How does a binder grip a surface where greasy side chains lie among charged ones? This site on 2-C-methyl-D-erythritol 2,4-cyclodiphosphate synthase, from the Terrabacteria group, mixes the two across helices and loops. The binder, a nanobody, must cover nonpolar atoms without stranding polar groups away from water.

Target sequence: MLRVGSGLDVHAFALDVPLWLGGILIPHSHGLAGHSDGDVAVHALIDALLGAAGRGDIGEWFPSTDERWRRTRSTEMLRHVWSALKDDDWRLENVDLTIVAAEPRLAGYRQPMRLAIADALTCEIGQVSLKATTTDGMGAIGRAEGILAMATALLWRDDDQ

Starting nanobody: QVQLVESGGSLVQPGGSLRLSCAASGRNVNDLVIGWFRQAPGKEREFVAAIIWSSGKTNYADSAKGRFTLSRDNTKNTVYLQMNSLKPDDTAVYYCAAYDTGGYDEDAYGEPYWGQGTQVTVSS

Predicted complex (target, then binder):
Amino acid sequence: MLRVGSGLDVHAFALDVPLWLGGILIPHSHGLAGHSDGDVAVHALIDALLGAAGRGDIGEWFPSTDERWRRTRSTEMLRHVWSALKDDDWRLENVDLTIVAAEPRLAGYRQPMRLAIADALTCEIGQVSLKATTTDGMGAIGRAEGILAMATALLWRDDDQ
Amino acid sequence: QVQLVESGGSLVQPGGSLRLSCAASGRNVNDLVIGWFRQAPGKEREFVAAIIWSSGKTNYADSAKGRFTLSRDNTKNTVYLQMNSLKPDDTAVYYCAAYDTGGYDEDAYGEPYWGQGTQVTVSS
């Protein structure tokens, strides 16, 4: 059977914090606020996978009160979730990510991001699509107050009898 | 900080081959993605190929697929781009870049990790 899930996450910029996005450190004057590394793209992807499998959301799996995950890279959280879903016989068909940001420019990071995500999912690069866009200067994202990411995941599993 | 040194660019005839090298130093390469980009005069810098060091997984642009091959030498901390069947459209300055995938307590505010570039010219 096929199951689709989606995720959406938004994080505000913070000074003196590294910018982790799509599993890649991006040199920039500020990063994204959060209890983990603030990687909004990976967070959206985790939610998409969990949604497709009907296994809750990132907050249930990684509560902000749990110190084990406070300094964890979001790609390690992704590996943890995906390992559990594979153990429940879920298989990945594809994922599609969109990052919405006014800054920094992301064109040079898209392919490294795809590679980092495919590595974490132990999947083929062709199963990972990643796009970057703007809001044409409109709204909070257009004012560079933060970054928004969306993800869609398509999973499949053999039907139980 | 990581430092990157490209080498191997030269003038070749169409159909020829070159091997570019990108030597990394200054930190543990296992926390890096190493990518190759190119820029022709008057054009934007474009992606060519990348490798994530820890697993060796690679990604190629459509223009490179089937003609270019990435490899790595863990003892020399060097990535090689083997370029075959070169065309005049491959003429560009080739840059390597390092992308950090490492732990949270790495130096997050460092300069972008680009090499200085190596010129490849394909012309008869």
């Amino acid at each position: 059977m096929l199951r689709v899930g989606s995720g959406l996450d938004v994080h505000a910029f913070a000074l003196d914090v590294p910018l982790w996005l799509g599993g890649i450190l991006i040199p920039h004057s500020h990063g994204l606020a959060g209890h983990s590394d603030g990687d909004v793209a990976v967070h959206a992807l985790i939610d998409a996978l969990l949604g497709a499998a009907g296994r809750g959301d990132i907050g249930e799996w990684f509560p902000s009160t749990d110190e084990r995950w406070r300094r964890t890279r979001s790609t390690e959280m992704l590996r943890h979730v995906w390992s559990a879903l594979k153990d429940d016989d879920w298989r990945l068909e594809n994922v599609d990510l969109t990052i919405v940001a006014a800054e920094p420019r992301l064109a040079g990071y898209r392919q490294p991001m795809r590679l980092a995500i495919a590595d974490a999912l132990t999947c083929e690069i062709g199963q990972v699509s990643l796009k970057a866009t703007t809001t044409d200067g409109m709204g909070a994202i257009g004012r560079a107050e933060g970054i928004l990411a969306m993800a869609t995941a398509l999973l499949w599993r053999d039907d139980d009898q | 900080q990581v430092q990157l040194v490209e080498s191997g660019g030269s003038l070749v005839q169409p159909g020829g081959s070159l091997r570019l090298s990108c030597a990394a130093s200054g930190r543990n390469v296992n926390d890096l993605v190493i990518g190759w980009f190119r820029q022709a005069p008057g054009k934007e810098r474009e992606f060519v190929a990348a490798i994530i060091w820890s697993s060796g997984k690679t990604n190629y642009a459509d223009s490179a697929k089937g003609r270019f091959t990435l490899s790595r030498d863990n003892t020399k901390n060097t990535v090689y781009l083997q370029m075959n069947s070169l065309k005049p459209d491959d003429t560009a300055v080739y840059y390597c870049a390092a992308y950090d995938t490492g732990g949270y307590d790495e130096d997050a505010y460092g300069e972008p990790y680009w090499g200085q570039g190596t010129q490849v010219t394909v012309s008869s």

Numbering is sequential along each chain, not by antibody convention. All structures and changes in binding here come from computation, not experiment. Each mutant is built from and compared with the incumbent, the best nanobody so far.

## Position 99

What does leucine in place of Tyr99 do? In the binding loop CDR3, this tyrosine rests against target Ile24, Tyr109 and Pro112 and hydrogen-bonds to the backbone of target Gly108.

Prediction: The calculation strongly disfavors the mutant and finds no reliable placement for it. Leucine probably cannot reproduce the ring's broad, flat contact.

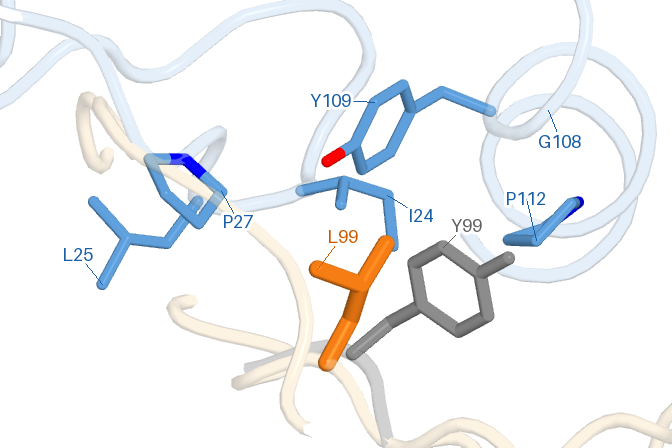
Leucine (orange) in place of Tyr99 (gray), overlaid on the incumbent's pose near target Gly108, Tyr109 and Pro112 (blue). These views use one predicted model apiece and draw its polar contacts as dashes; only those that persist from model to model count as bonds in the text.

## Positions 59, 99 and 107

What about tyrosine in place of Asn59, asparagine in place of Tyr99 and glutamate in place of Asp107? Asn59, in CDR2, hydrogen-bonds to target Gln111 and touches target Ile125. Tyr99 sits as before, and CDR3's Asp107 has no lasting partner.

Prediction: The modelled interface deteriorates sharply, leaving the binding geometry uncertain. Losing the ring at 99 is a plausible cause, though the mutations are not separated.

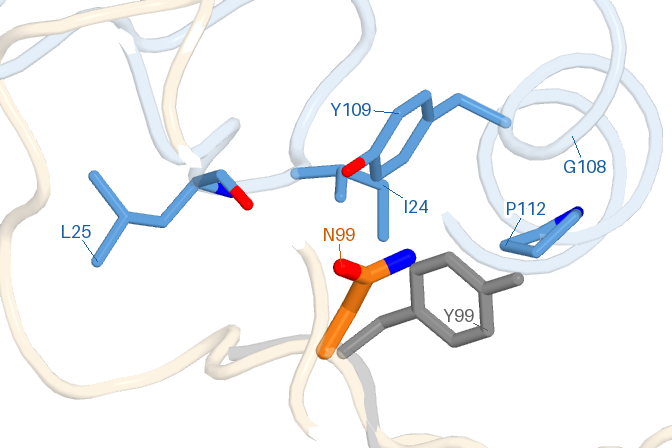
Asparagine in place of Tyr99, overlaid near target Ile24, Tyr109 and Pro112.

## Position 55

How does glutamate in place of Ser55 fare? This CDR2 serine hydrogen-bonds to target Asp119.

Prediction: It is heavily disfavored, and no dependable complex emerges. A larger, negative side chain beside the aspartate would probably bring both crowding and repulsion.

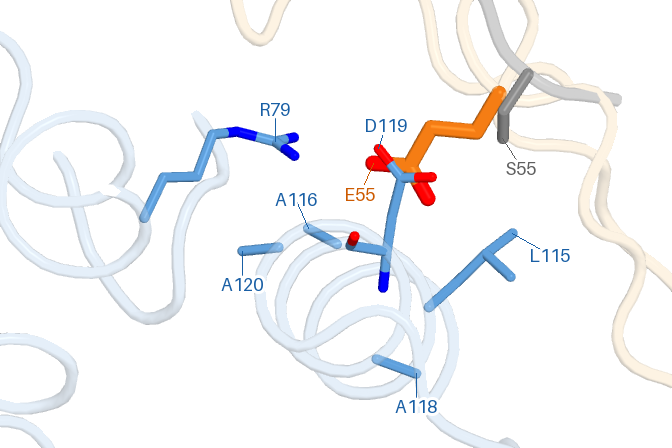
Glutamate in place of Ser55, overlaid near target Asp119.

## Position 104

What follows from serine in place of Tyr104? This CDR3 ring only grazes target Pro18, Arg71 and Arg73.

Prediction: The modelled interface improves, and the mutant becomes the incumbent. Serine has no persistent target partner, so the contacts do not explain the gain.

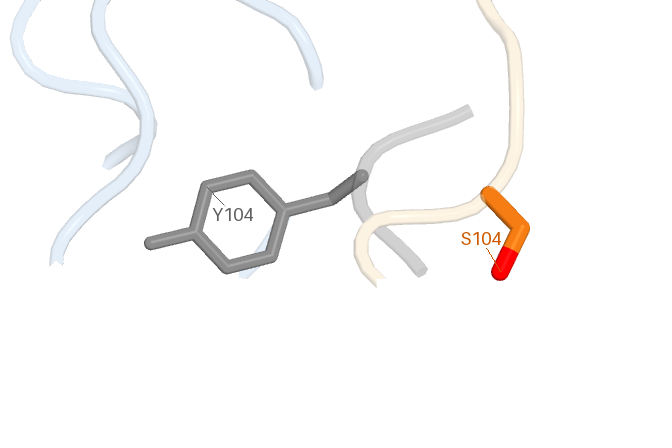
Serine in place of Tyr104, with the earlier binder overlaid on the new pose and no target residue close enough to draw.

## Positions 102 and 110

What happens with methionine in place of Gly102 and lysine in place of Gly110? These CDR3 glycines brush target Trp20 and Pro27, respectively.

Prediction: The pair is strongly disfavored. Methionine skims target Trp20, Arg73 and Glu76, and lysine only brushes target Pro27. Packing is lost between binder Ala108 and target Pro18, and between binder Pro112 and target Tyr109, suggesting that added bulk shifts the loop.

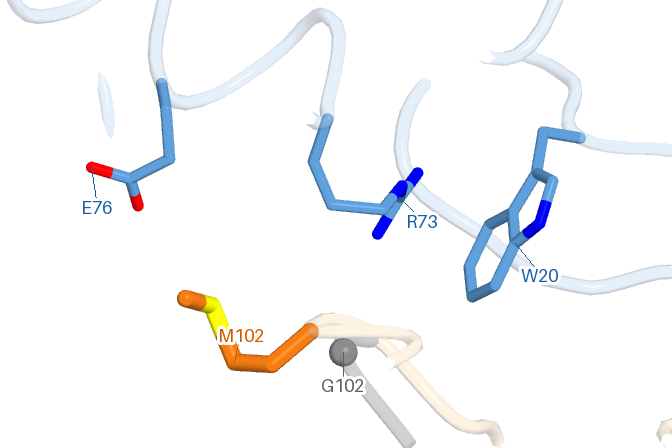
Methionine in place of Gly102, with target Trp20, Arg73 and Glu76.

## Positions 102, 108 and 109

How does CDR3 take arginine in place of Gly102, threonine in place of Ala108 and phenylalanine in place of Tyr109? The glycine brushes target Trp20, and the alanine meets target Pro18. The tyrosine lies against target Asp16 and Val17, hydrogen-bonding to their backbones.

Prediction: The modelled interface deteriorates greatly, with no trustworthy pose. Added bulk or the missing hydroxyl could be responsible.

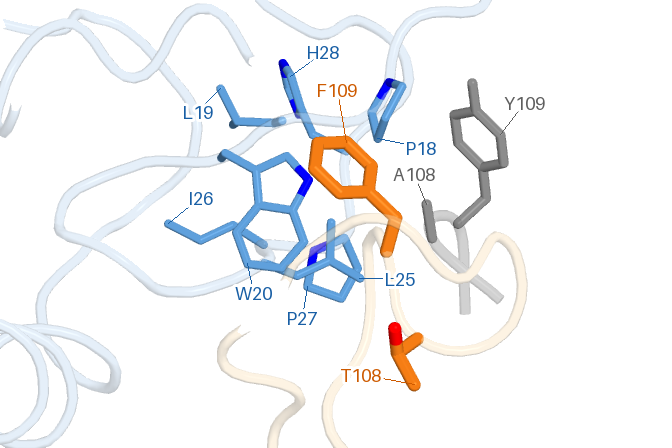
Phenylalanine in place of binder Tyr109 and threonine in place of Ala108, overlaid near target Pro18, Leu25 and His28.

## Positions 33 and 99

What comes of isoleucine in place of Val33 and phenylalanine in place of Tyr99? Val33, in CDR1, just reaches target Pro112 and Leu115. Tyr99 contacts target Ile24, Tyr109 and Pro112 and hydrogen-bonds to target Gly108.

Prediction: The calculation favors this mutant, and both mutations carry forward. Isoleucine nestles against target Pro112, Leu115 and Ala116. Phenylalanine keeps target Tyr109 and Pro112 as partners, giving up the hydrogen bond and the packing against target Ile24. Fuller nonpolar contact along the helix may explain the gain, but neither mutation is tested alone.

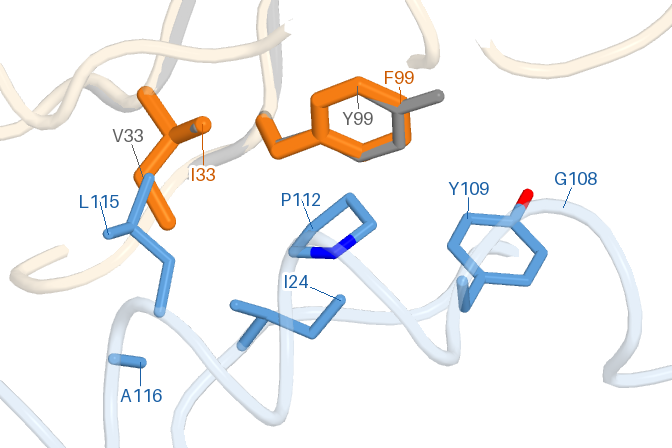
Phenylalanine in place of Tyr99 and isoleucine in place of Val33, with target Tyr109, Pro112, Leu115 and Ala116.

## Positions 57, 99 and 109

What about arginine in place of Lys57, isoleucine in place of Phe99 and glutamine in place of binder Tyr109? CDR2's Lys57 lies along target Leu115, Ala118 and Asp119 and hydrogen-bonds to the backbone of target Cys123. Phe99 meets target Tyr109 and Pro112, while binder Tyr109 now only skims target Asp16, Pro18, Leu25, His28 and Ser29.

Prediction: The mutant is strongly disfavored and cannot be placed with confidence. Ring loss at 99 is again a suspect, although either other mutation could contribute.

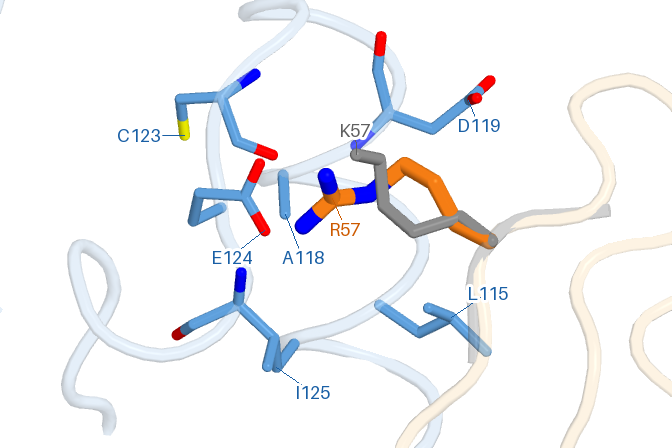
Arginine in place of Lys57, overlaid near target Leu115, Asp119 and Cys123.

## Position 55 again

What does threonine in place of Ser55 change? The serine's hydroxyl still bonds to target Asp119.

Prediction: The modelled interface deteriorates. Threonine makes only glancing contact with the aspartate, without the hydrogen bond. Its extra methyl may hinder the hydroxyl's approach.

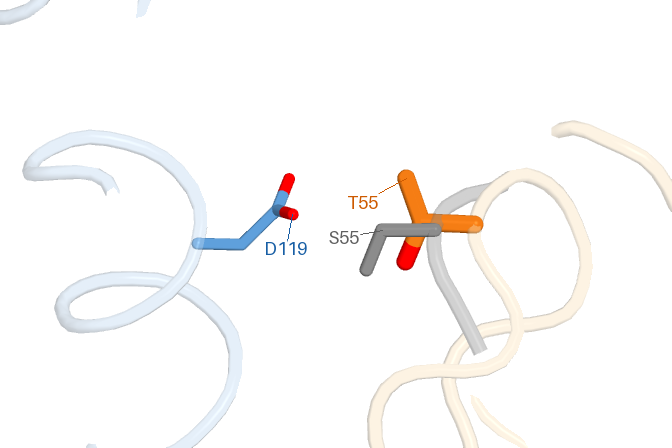
Threonine in place of Ser55, with target Asp119.

## Position 99 again

How does glutamine in place of Phe99 fare? The ring sits against target Tyr109 and Pro112.

Prediction: The calculation disfavors it by a wide margin and settles on no convincing pose. A flexible, polar amide seems a poor substitute for an aromatic face on this patch.

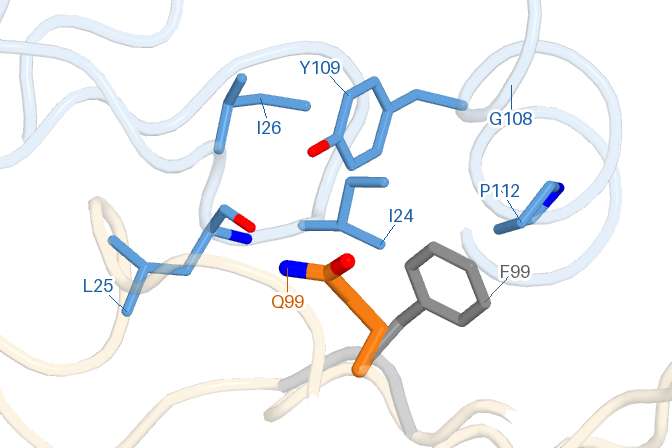
Glutamine in place of Phe99, overlaid near target Tyr109 and Pro112.

## Positions 103, 104 and 112

What happens in CDR3 with proline in place of Gly103, tyrosine in place of Ser104 and threonine in place of binder Pro112? The glycine grazes target Trp20 and Arg73, the serine lacks a regular partner, and the proline rests on target Pro27.

Prediction: The modelled interface improves, and all three mutations enter the incumbent. Pro103 keeps the glycine's light contacts, but Tyr104 now settles against target Pro18, Trp20, Asp37, Arg71 and Arg73. Thr112 touches and hydrogen-bonds to target Tyr109. Binder Gly102 gains a backbone hydrogen bond to target Arg73, and binder Glu106 a salt bridge to target Arg71.

Removing this same tyrosine is favored earlier, so its value appears to depend on its neighbors. Proline may shape the loop to seat the ring, though no single mutation can be credited.

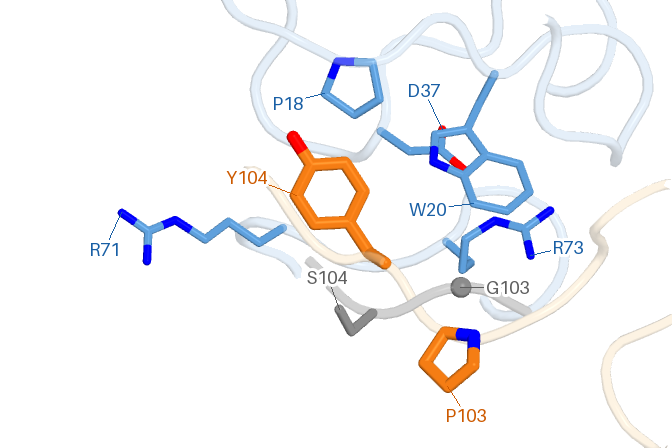
Tyrosine in place of Ser104 and proline in place of Gly103, with target Pro18, Trp20, Asp37, Arg71 and Arg73.

## Positions 50, 99 and 104

What follows from arginine in place of Ala50, tyrosine in place of Phe99 and histidine in place of Tyr104? CDR2's Ala50 lightly touches target Leu115, Phe99 meets target Tyr109 and Pro112, and Tyr104 occupies the patch around target Trp20.

Prediction: The modelled interface deteriorates severely, and the pose is unresolved. Earlier designs accommodate tyrosine at 99, so a bulky charge near target Leu115 or the smaller ring at 104 seems the likelier cause.

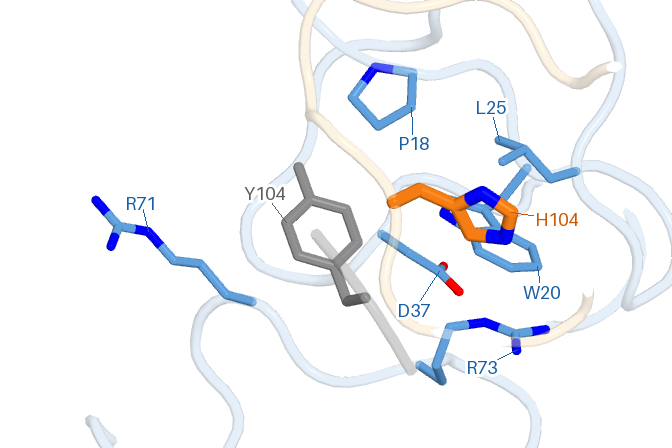
Histidine in place of Tyr104, overlaid near target Trp20, Arg71 and Arg73.

## Positions 102 and 110 again

What about isoleucine in place of Gly102 and aspartate in place of Gly110? The Gly102 backbone hydrogen-bonds to target Arg73, while Gly110 skims target Leu25, Ile26 and Pro27.

Prediction: This pair is heavily disfavored. Isoleucine loses the bond and only brushes target Trp20 and Arg73, and aspartate finds no stable partner. Binder Pro103 gains packing against target Arg73, but binder Ser55 loses its bond to target Asp119, and binder Lys57 and Tyr104 loosen from target Ala118 and Pro18, respectively. Replacing the glycines may distort CDR3 enough to disturb CDR2's seating too.

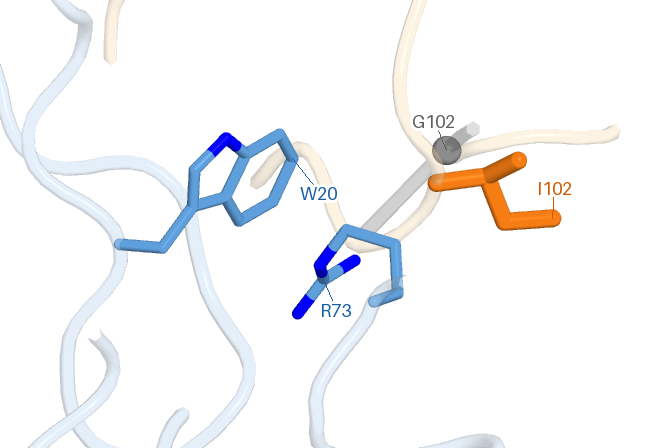
Isoleucine in place of Gly102, with target Trp20 and Arg73.

## Position 106

What does arginine in place of Glu106 do? This CDR3 glutamate forms a salt bridge with target Arg71.

Prediction: The calculation is essentially indifferent, and the incumbent stays. The new positive charge sits near target Arg71, while binder Tyr109 gains packing against target Pro18, perhaps offsetting the lost bridge.

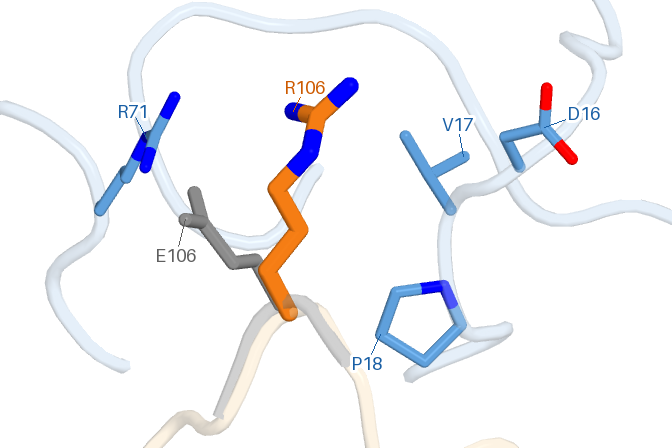
Arginine in place of Glu106, with target Pro18 and Arg71.

## Position 106 again

And what of lysine in place of Glu106, the partner of target Arg71?

Prediction: The modelled interface holds about level, so the glutamate remains. Lysine grazes target Asp16, Pro18 and Arg71, and binder Tyr109 again gains packing against target Pro18. With both charge reversals tolerated, the bridge probably contributes little overall.

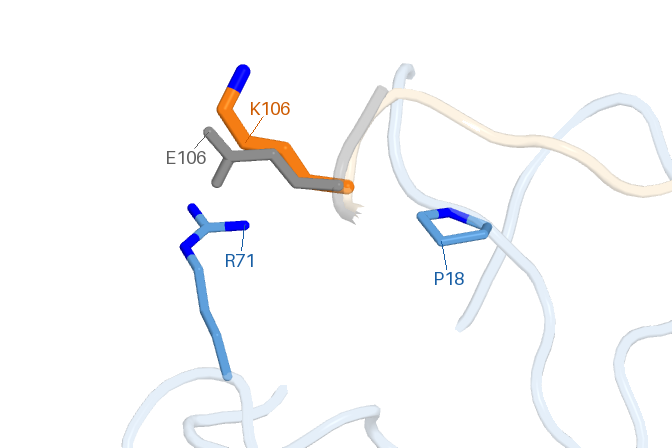
Lysine in place of Glu106, with target Pro18 and Arg71.

## What does this target want?

The best design, strongly favored over the start by the calculation, is: QVQLVESGGSLVQPGGSLRLSCAASGRNVNDLIIGWFRQAPGKEREFVAAIIWSSGKTNYADSAKGRFTLSRDNTKNTVYLQMNSLKPDDTAVYYCAAFDTGPYDEDAYGETYWGQGTQVTVSS

It carries isoleucine in place of Val33, phenylalanine in place of Tyr99, proline in place of Gly103 and threonine in place of Pro112. Position 104 is back to its original tyrosine.

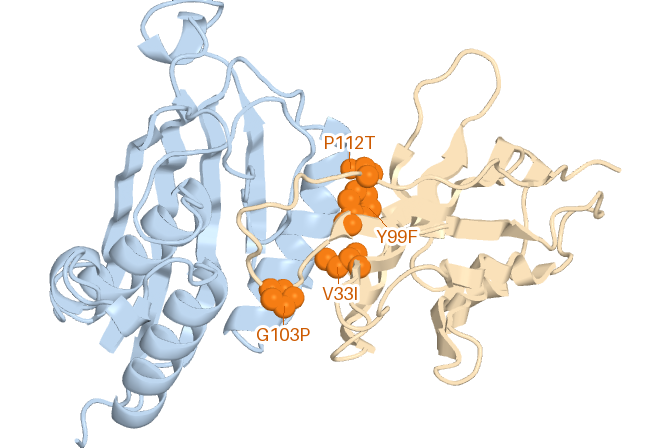
The final complex, with the target pale blue, the binder pale orange and side chains that differ from the start as orange spheres.

On the target's helical face, the predictions favor an aromatic ring at binder position 99 against target Tyr109 and Pro112, with phenylalanine accompanied by isoleucine at 33 faring best. They also favor serine's small hydroxyl at 55 for target Asp119. Binder Phe47, Ile52, Lys57 and Asn59 complete this side of the modelled interface, though none is varied alone.

Against the target's loops, the favored CDR3 uses the backbone of Asp100, Thr101 and Gly102 to hydrogen-bond to target Leu25 and Arg73. It combines Pro103 and a well-seated Tyr104 with Thr112, which bonds to target Tyr109. Binder position 106 accepts either charge.

The predictions argue against nonaromatic residues at 99 and against acidic or branched ones at 55. They also discourage replacing the binder's glycines at 102 and 110, although that evidence comes only from combined mutations.